A binder at this site has to reconcile greasy and charged chemistry at close quarters: a β-strand presents hydrophobic side chains between acidic ones, with basic residues and a histidine nearby. The target is an endonuclease/exonuclease/phosphatase family protein from the Bacteroidota/Chlorobiota group, and the binder is a nanobody (VHH). All structures and binding effects here are computed, not measured.

Target sequence: MGFTEPSTHLKVMSFNIRYDNPGDGEHAWDHRKDRVINLIHFYQPDIFGLQEAVHHQVTYVEDHFPDYKRVGVGRDDGKQKGEYSPLFFNASAFEMIDSGTFWLSTTPDKPSKDWDAALPRIATWALLRRTNTNDTLLACNTHFDHRGEKARVESAKLLKSKLPQLAQKHPLILTGDFNSTPTSDPYKTLAGGNTLKDAYKQSEITAVGPYRSFGGFEVVADGQGERIDYIFVSDKIKVHRYATITEEQDGSYPSDHFPVFAEISW

Starting nanobody: DVQLQASGGGSVQAGGSLRLSCVASQNITSLTVAGWYRQVPGSQRERVALIYRESLDFAGSVEGRFTISRDNAKNSIYLQMNNLKPEDSAVYYCRAKSNDFYWGQGTQVTVSS

Co-folded model of the target and the binder:
Amino acid sequence: MGFTEPSTHLKVMSFNIRYDNPGDGEHAWDHRKDRVINLIHFYQPDIFGLQEAVHHQVTYVEDHFPDYKRVGVGRDDGKQKGEYSPLFFNASAFEMIDSGTFWLSTTPDKPSKDWDAALPRIATWALLRRTNTNDTLLACNTHFDHRGEKARVESAKLLKSKLPQLAQKHPLILTGDFNSTPTSDPYKTLAGGNTLKDAYKQSEITAVGPYRSFGGFEVVADGQGERIDYIFVSDKIKVHRYATITEEQDGSYPSDHFPVFAEISW
Amino acid sequence: DVQLQASGGGSVQAGGSLRLSCVASQNITSLTVAGWYRQVPGSQRERVALIYRESLDFAGSVEGRFTISRDNAKNSIYLQMNNLKPEDSAVYYCRAKSNDFYWGQGTQVTVSS
């Protein structure tokens, strides 16, 4: 971010913040929550999608970003139970003109799971109008199943079908933890054709940070780890720069995933 | 709390026109978003036309054929549908936002070939 940068560029972040699990010990949410907040605050994304946030994590983030609005519900009941995949957006830069949640299943309008999924999974979306340009953007955030390969493929197909219908003629961004590497079938399904492009590959300048997006709260010596977190963009979106953010303090990471970040325009 | 009453549906031959009306229970100048969606059985609701402040958004399939307007004195939002096609047959719903989003009841539009 620069003070002279035109307001037409957008900063987008995807960040799996790891749910609050007391079994994480020194890595439990209470020990790292302010590192999560400080990282997001420093990078000032215009839109960010989170994964693995349970209700009190969502409200903690909300309370620390009073200039942002949030959409999203809990995956278990469509209210507050279970993990959310929430979207946050800067309310001075956007007004929400529509929003919703669907389940990654054959019955997407209600809490459900199908195929070999271990858990109900959701996609959260918002139709956002920019206040300074009057452009409209569809943003969507999701978290694919961690165990079911067929569920991840079918979820990718569902997104490829539903997101163009929601976006219609407008640009589309998709953030998430897809639990899928670039060589896997779910990734190939998402990135195939012309609908969605991987922002990492589209960056105009060389991406910064490690290839992998999952670190497991550890320094990983092999630079060929798993890249499973992505920002996808529709065809007309230009990706100016991309980063995988490895911010830590004395080996204390904010999450077991690194946030991924892109600056875009269209 | 906003209540929305939609009317004006009916049957018409292809190439014809209909005007849908949606009357709001509160002053429509307080609504930040207002407009129309449609639904064919077995499909998701489709966004047709929205007014956001002074801006308009139309589905590509209706652009140039449909217009949307509001009349503050009558607390009403109108969808003028011209050159109707059989593909426009659906239940039409009005939608508005103040603090929250609200739906009106549907009104059926049927376009025969």
């Amino acid at each position: 971010m620069g003070f002279t940068e035109p307001s037409t560029h957008l900063k987008v972040m995807s960040f799996n913040i790891r749910y609050d699990n007391p079994g994480d010990g020194e890595h439990a949410w209470d020990h790292r929550k302010d590192r999560v907040i400080n990282l997001i605050h420093f990078y000032q994304p215009d839109i960010f999608g989170l994964q693995e946030a349970v209700h009190h994590q969502v409200t903690y983030v909300e309370d620390h970003f009073p200039d942002y609005k949030r959409v999203g519900v809990g995956r278990d009941d469509g209210k507050q139970k279970g993990e959310y995949s929430p979207l946050f957006f800067n309310a001075s830069a956007f007004e929400m003109i529509d929003s919703g949640t669907f389940w990654l299943s054959t019955t997407p309008d209600k809490p459900s799971k199908d195929w070999d999924a271990a858990l109900p999974r959701i996609a959260t979306w918002a139709l956002l109008r920019r206040t300074n340009t009057n452009d409209t953007l569809l943003a969507c955030n999701t978290h694919f199943d961690h165990r079911g390969e067929k569920a991840r493929v079918e979820s990718a197909k569902l997104l490829k079908s539903k997101l163009p219908q929601l976006a219609q003629k407008h640009p589309l961004i998709l953030t998430g933890d897809f639990n899928s590497t670039p060589t896997s079938d779910p990734y190939k399904t998402l990135a195939g054709g012309n609908t969605l492009k991987d922002a990492y590959k589209q960056s105009e300048i060389t991406a910064v940070g490690p290839y992998r997006s999952f670190g497991g709260f550890e320094v990983v010596a092999d630079g060929q780890g798993e890249r499973i977190d992505y920002i996808f963009v529709s065809d007309k979106i230009k990706v100016h720069r991309y980063a995988t953010i490895t911010e830590e303090q004395d080996g204390s990471y904010p999450s077991d995933h690194f946030p991924v970040f892109a600056e875009i325009s269209w | 709390d906003v209540q929305l009453q939609a009317s004006g549906g009916g049957s018409v031959q292809a190439g014809g026109s209909l005007r849908l009306s949606c009357v709001a229970s509160q002053n429509i100048t307080s609504l930040t978003v207002a407009g129309w969606y449609r639904q064919v059985p077995g499909s998701q609701r489709e966004r047709v036309a929205l007014i956001y402040r002074e801006s308009l958004d139309f589905a590509g399939s209706v652009e140039g054929r449909f217009t949307i307007s509001r009349d503050n004195a009558k607390n009403s939002i109108y969808l003028q549908m011209n050159n109707l096609k059989p593909e426009d047959s659906a239940v039409y719903y009005c939608r508005a936002k103040s603090n929250d989003f609200y739906w009106g009841q549907g009104t059926q539009v049927t376009v025969s070939s």

Numbering is sequential along each chain, with no antibody scheme. In the starting model, binder V33, Y52 and F101 gather around target I97. Binder R53 pairs with target E95, and binder R95 and Y37 meet target D98. Binder R47, D57, F58 and E63 reach the target's 166–170 stretch. Each step makes substitutions in the reference, the best design so far, which is initially this nanobody.

In the first step, L50V+F101D is predicted to weaken binding. In the reference, L50 in CDR2 grazes target I97, while F101 in CDR3 lies against target M96, I97 and D98. The variant cannot be placed with confidence. Replacing a ring with a carboxylate beside D98 plausibly trades packing for repulsion, although the shorter valine may also matter.

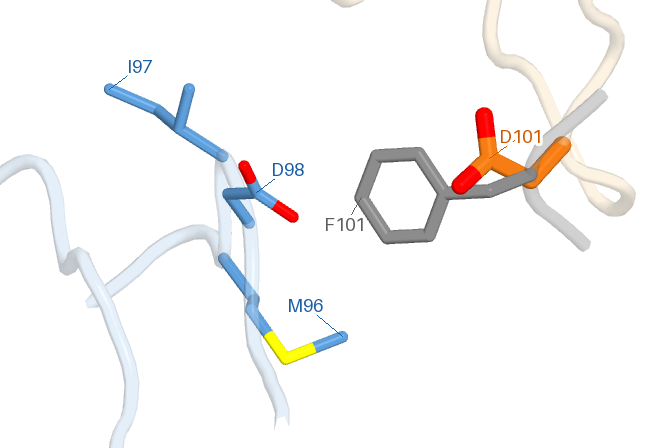
F101D near target M96, I97 and D98, with the old side chain in gray, the new one in orange and target residues in blue. Only one of the repeated predictions is pictured each time, with dashes for its possible hydrogen bonds; the text goes by what most predictions agree on, which may be fewer bonds.

With L50F+L56W+R95K, binding is expected to decrease, and the docking becomes uncertain. Binder L56 has no lasting contact to lose, but R95 in CDR3 forms a salt bridge with target D98. Lysine keeps the charge without arginine's reach or forked hydrogen bonding. That change or the added aromatic bulk could be responsible.

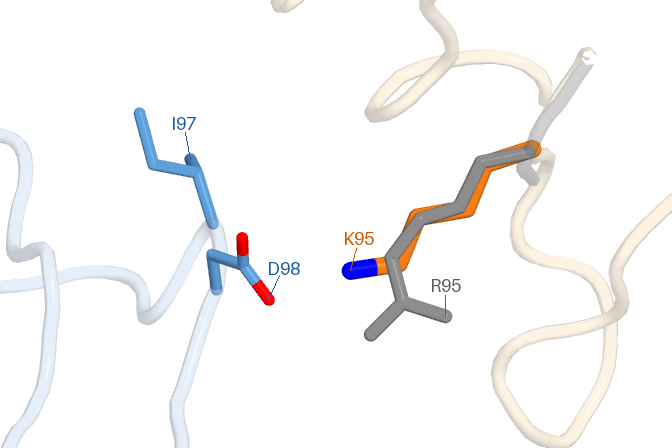
R95K overlaid on the earlier design's pose, with target I97 and D98.

The Y52F+D57E+F58Y variant, changed only in CDR2, is modelled to engage the target about as strongly as the reference. F52 loses the tyrosine's hydrogen bond to target E95 but still rests on E95, I97 and R129. E57 preserves the hydrogen bond to target H170. Position 58 loses its backbone hydrogen bond to target K169, and binder R47 no longer packs against target Q168. Gains and losses may cancel, and the reference stays.

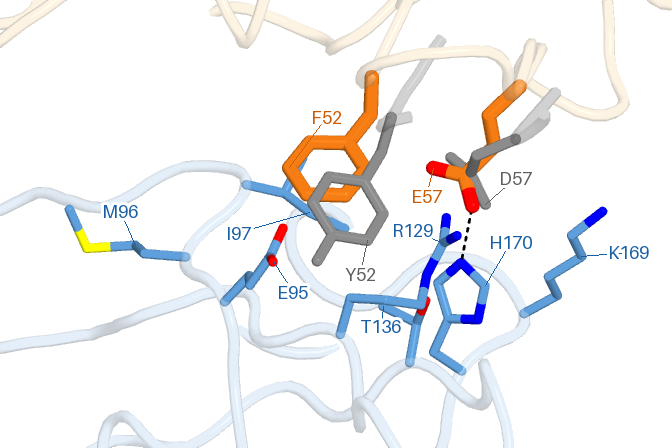
Y52F and D57E among target E95, M96, I97, R129, T136, K169 and H170.

Predicted affinity for R95F+F101Y goes down. No reliable model of the complex emerges. Phenylalanine cannot replace the salt bridge to target D98, and tyrosine adds a hydroxyl to a ring that packs along the strand; their effects cannot be separated.

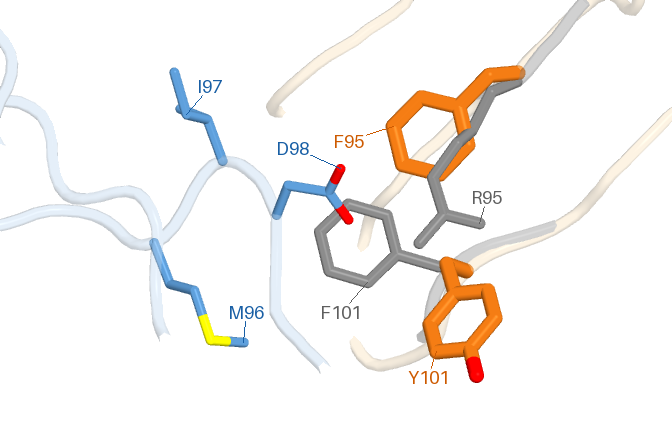
R95F and F101Y superimposed on the earlier pose, beside target M96, I97 and D98.

Carrying R53K+S55G, the binder forms a weaker predicted interaction, with no well-defined placement. In the reference, R53 pairs with target E95, and S55 only brushes target R129 and N134. Lysine could in principle keep the ion pair, while glycine may loosen CDR2, but neither is tested alone here.

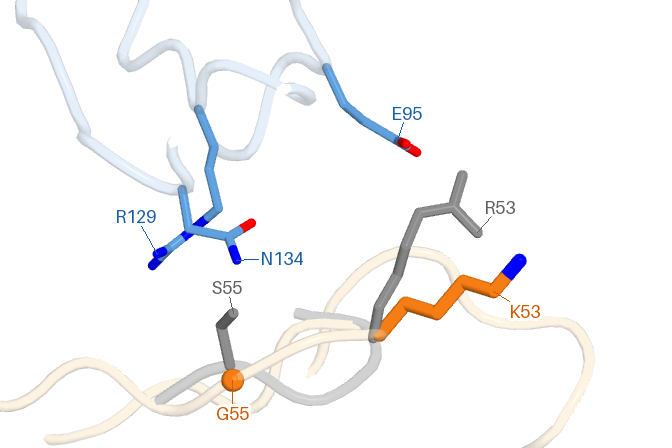
R53K and S55G laid onto the earlier pose, with target E95, R129 and N134.

The L50F+Y52W+R53L variant is expected to show weaker binding than the reference. Its position on the target is unresolved. Leucine removes the charge facing target E95, and two enlarged side chains may crowd target I97.

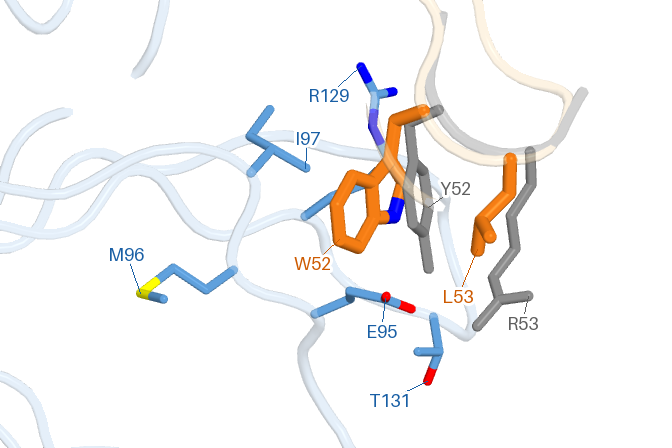
Y52W and R53L mapped onto the earlier pose, near target E95, M96, I97, R129 and T131.

L56V+F58Y+R95S is predicted to weaken binding, and it too lacks a trustworthy docking. Binder L56 has no stable partner and F58 bonds to target K169 through its backbone. Suspicion therefore falls on serine, which is too short and uncharged to pair with target D98 as R95 does.

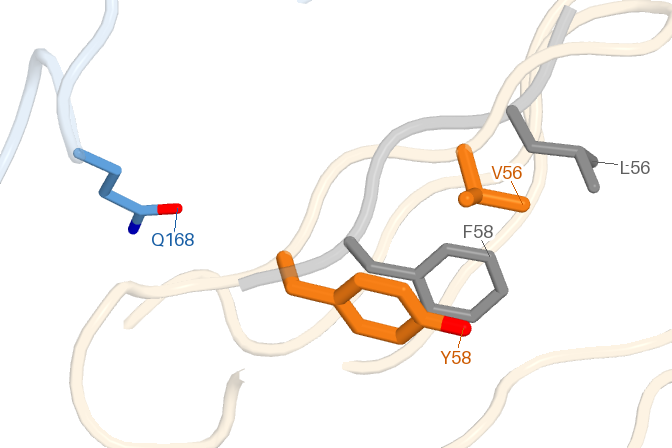
F58Y and L56V, with target Q168.

With Y52F alone, binding is expected to increase. The hydrogen bond to target E95 disappears, while the ring keeps its packing on target E95, I97 and R129. A hydroxyl must shed water to enter an interface, and this one may not repay that cost. Y52F becomes the reference.

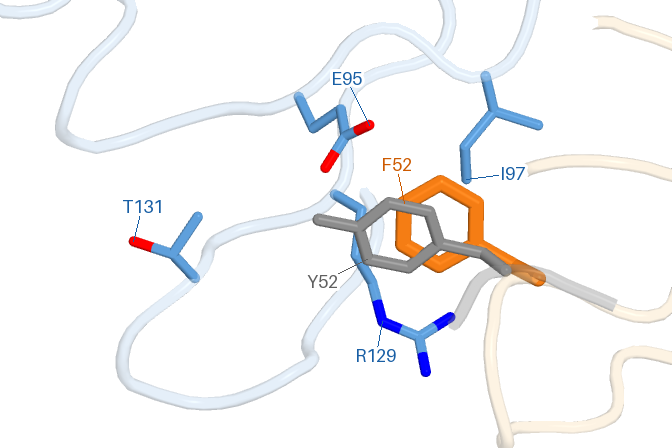
Y52F against target E95, I97, R129 and T131.

The R95G variant is modelled to engage the target far less strongly. Glycine removes the side chain that pairs with target D98, and no convincing complex remains. This single substitution suggests that the arginine is an anchor, consistent with the losses in variants carrying lysine, phenylalanine or serine here.

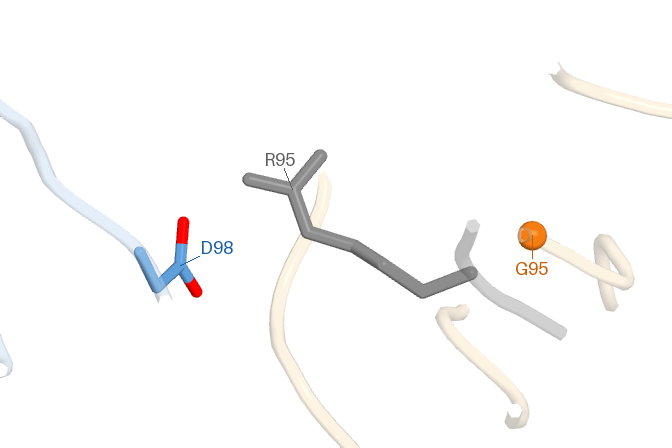
R95G opposite target D98.

Predicted affinity for V33T, in CDR1, stays about the same. Threonine has valine's shape, so it still packs on target I97, and it adds a hydrogen bond to that residue's backbone. Binder R95 gains a bond to the backbone of target S99, while R47 loses its packing on target Q168. The reference is unchanged.

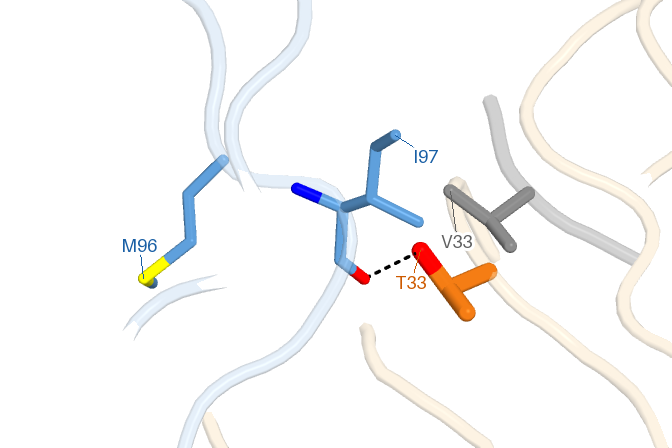
V33T beside target M96 and I97.

Carrying D57Q, the binder forms a much weaker predicted interaction. The aspartate hydrogen-bonds to target H170, whereas the glutamine variant has no dependable pose. Since glutamine can also hydrogen-bond, and the similarly sized glutamate was tolerated earlier, the negative charge probably matters here, near target R129 and K169.

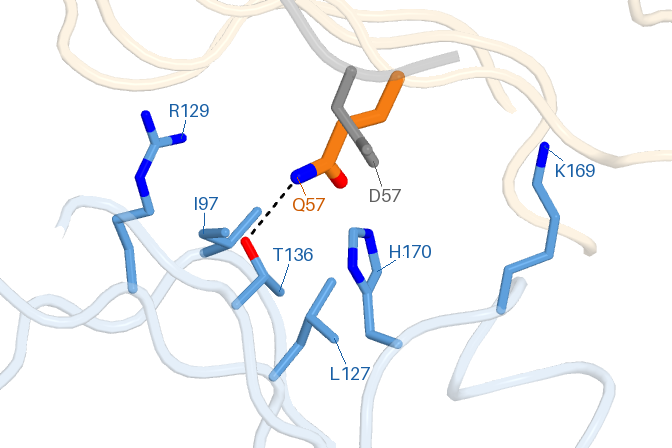
D57Q amid target I97, L127, R129, T136, K169 and H170.

The V33T+D57E variant is expected to show stronger binding than the reference. E57 keeps the charge and the hydrogen bond to target H170, and its longer side chain now packs against that histidine. Binder T33 and R95 bond to the backbone of target I97 and S99, respectively, although T33 no longer packs on I97, and binder F58 and E63 both let go of target K169. As V33T alone was level, the gain seems to require the glutamate. Both substitutions are carried forward.

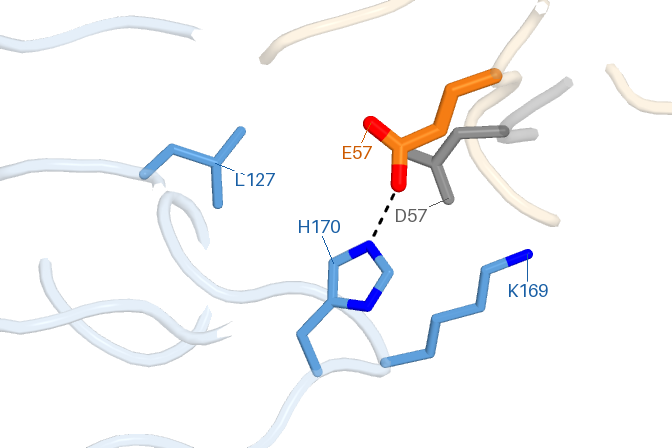
D57E with target L127, K169 and H170.

S55D is predicted to strengthen binding. A serine that scarcely reaches target R129 becomes an aspartate that forms a salt bridge with it. Giving this positive charge a complementary partner is the likely benefit, and D55 joins the reference.

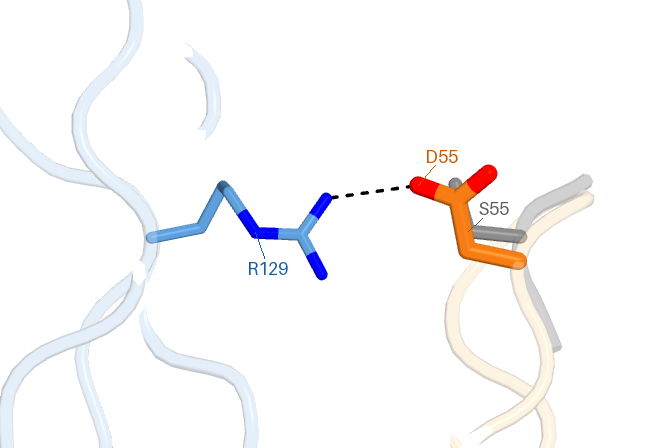
S55D facing target R129.

With S98T, in CDR3, binding is expected to stay roughly level. Neither serine nor threonine makes persistent contact with the target, so the extra methyl has little to act on. It is not kept at this step.

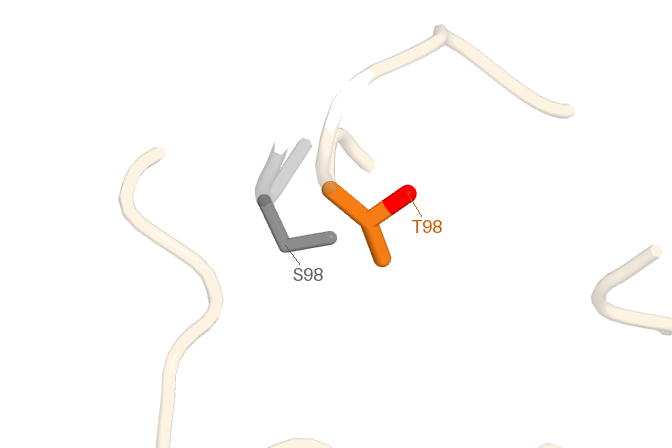
S98T, with no target residue close enough to draw.

The L31F+R53K+L56P variant is modelled to engage the target more strongly. K53 retains the salt bridge to target E95, so lysine is workable here despite the result with R53K+S55G. Binder positions 31 and 56 make no sustained contact before or after, and E57 loses a salt bridge it makes with target R129 in the reference. The contacts do not explain the gain, though proline might stiffen CDR2. All three substitutions are kept.

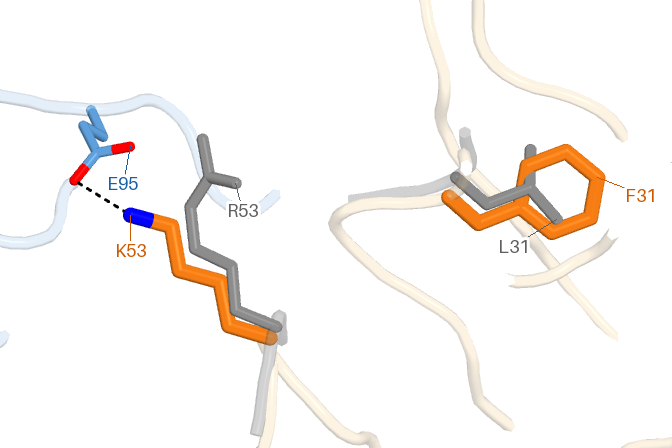
R53K and L31F, with target E95.

Predicted affinity for K97G+S98T goes up. Binder K97 only skims target M96 and I97; glycine gives that up, and binder T98 now lightly touches M96. Binder E57 gains packing on target K169, as does binder R95 on target D98. Because S98T alone changed little, the glycine seems necessary, perhaps letting CDR3 settle closer. The pair enters the reference.

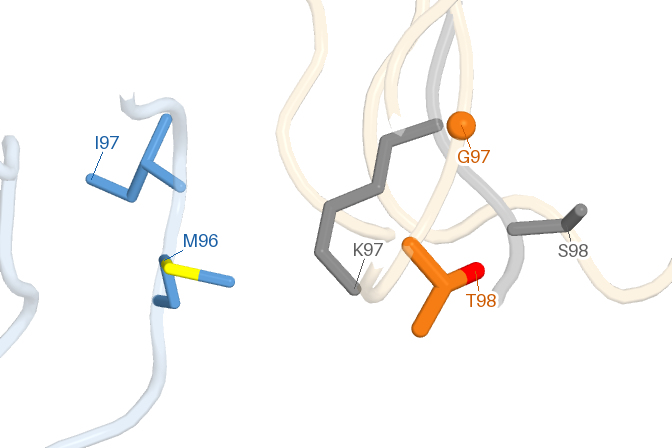
K97G and S98T alongside target M96 and I97.

Carrying F101K, the binder forms a far weaker predicted interaction. Lysine gains a salt bridge to target D98 and a hydrogen bond to the backbone of target S99, and binder T98 settles onto target M96. However, the ring's packing on target M96, I97 and D98 is gone, as is that of binder L50, E57 and R95 on their partners. New polar bonds apparently cannot replace this hydrophobic cover, and F101 stays.

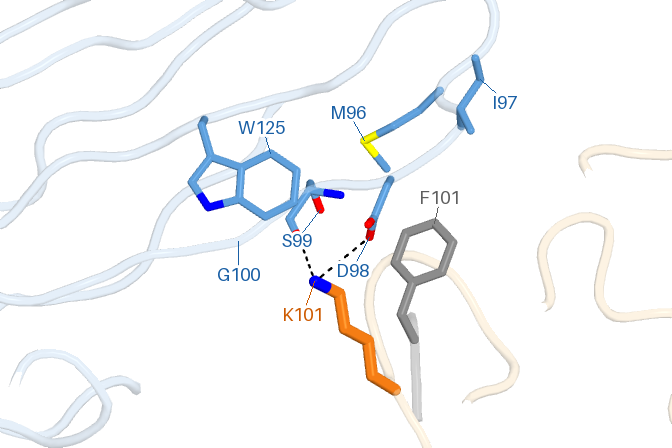
F101K with target M96, I97, D98, S99, G100 and W125.

The best design overall carries L31F+V33T+Y52F+R53K+S55D+L56P+D57E+K97G+S98T. It has a confidently modelled interface and is predicted to bind far better than the starting nanobody.

Final nanobody: DVQLQASGGGSVQAGGSLRLSCVASQNITSFTTAGWYRQVPGSQRERVALIFKEDPEFAGSVEGRFTISRDNAKNSIYLQMNNLKPEDSAVYYCRAGTNDFYWGQGTQVTVSS

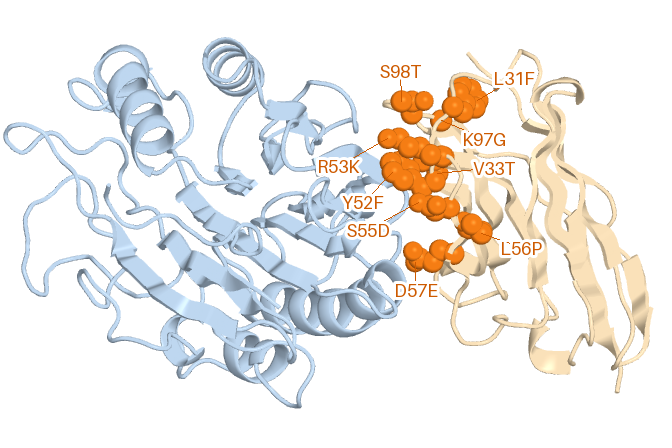
The whole final complex, with the target in pale blue, the binder in pale orange and side chains that differ from the start as orange spheres.

The predictions favor a hydrophobic center ringed by matched charges. Binder F52 and F101 cover the target strand around M96 and I97, with L50 alongside and T33 bonding to its backbone. Around them, the preferred side chains are arginine at binder 95 for target D98, a positive residue at 53 for target E95, aspartate at 55 for target R129, and an acid at 57, apparently best as glutamate, for target H170. Framework Y37, Q44 and R47 and CDR3's N99 also contact the target but were never varied.

The clearest things to avoid, by these predictions, are removing binder R95, neutralizing position 57 and putting a charge in place of F101. Larger rings at 50 and 52 also fare poorly, though only tested in combination. An extra hydrogen bond or salt bridge appears most useful when it leaves the central packing largely intact.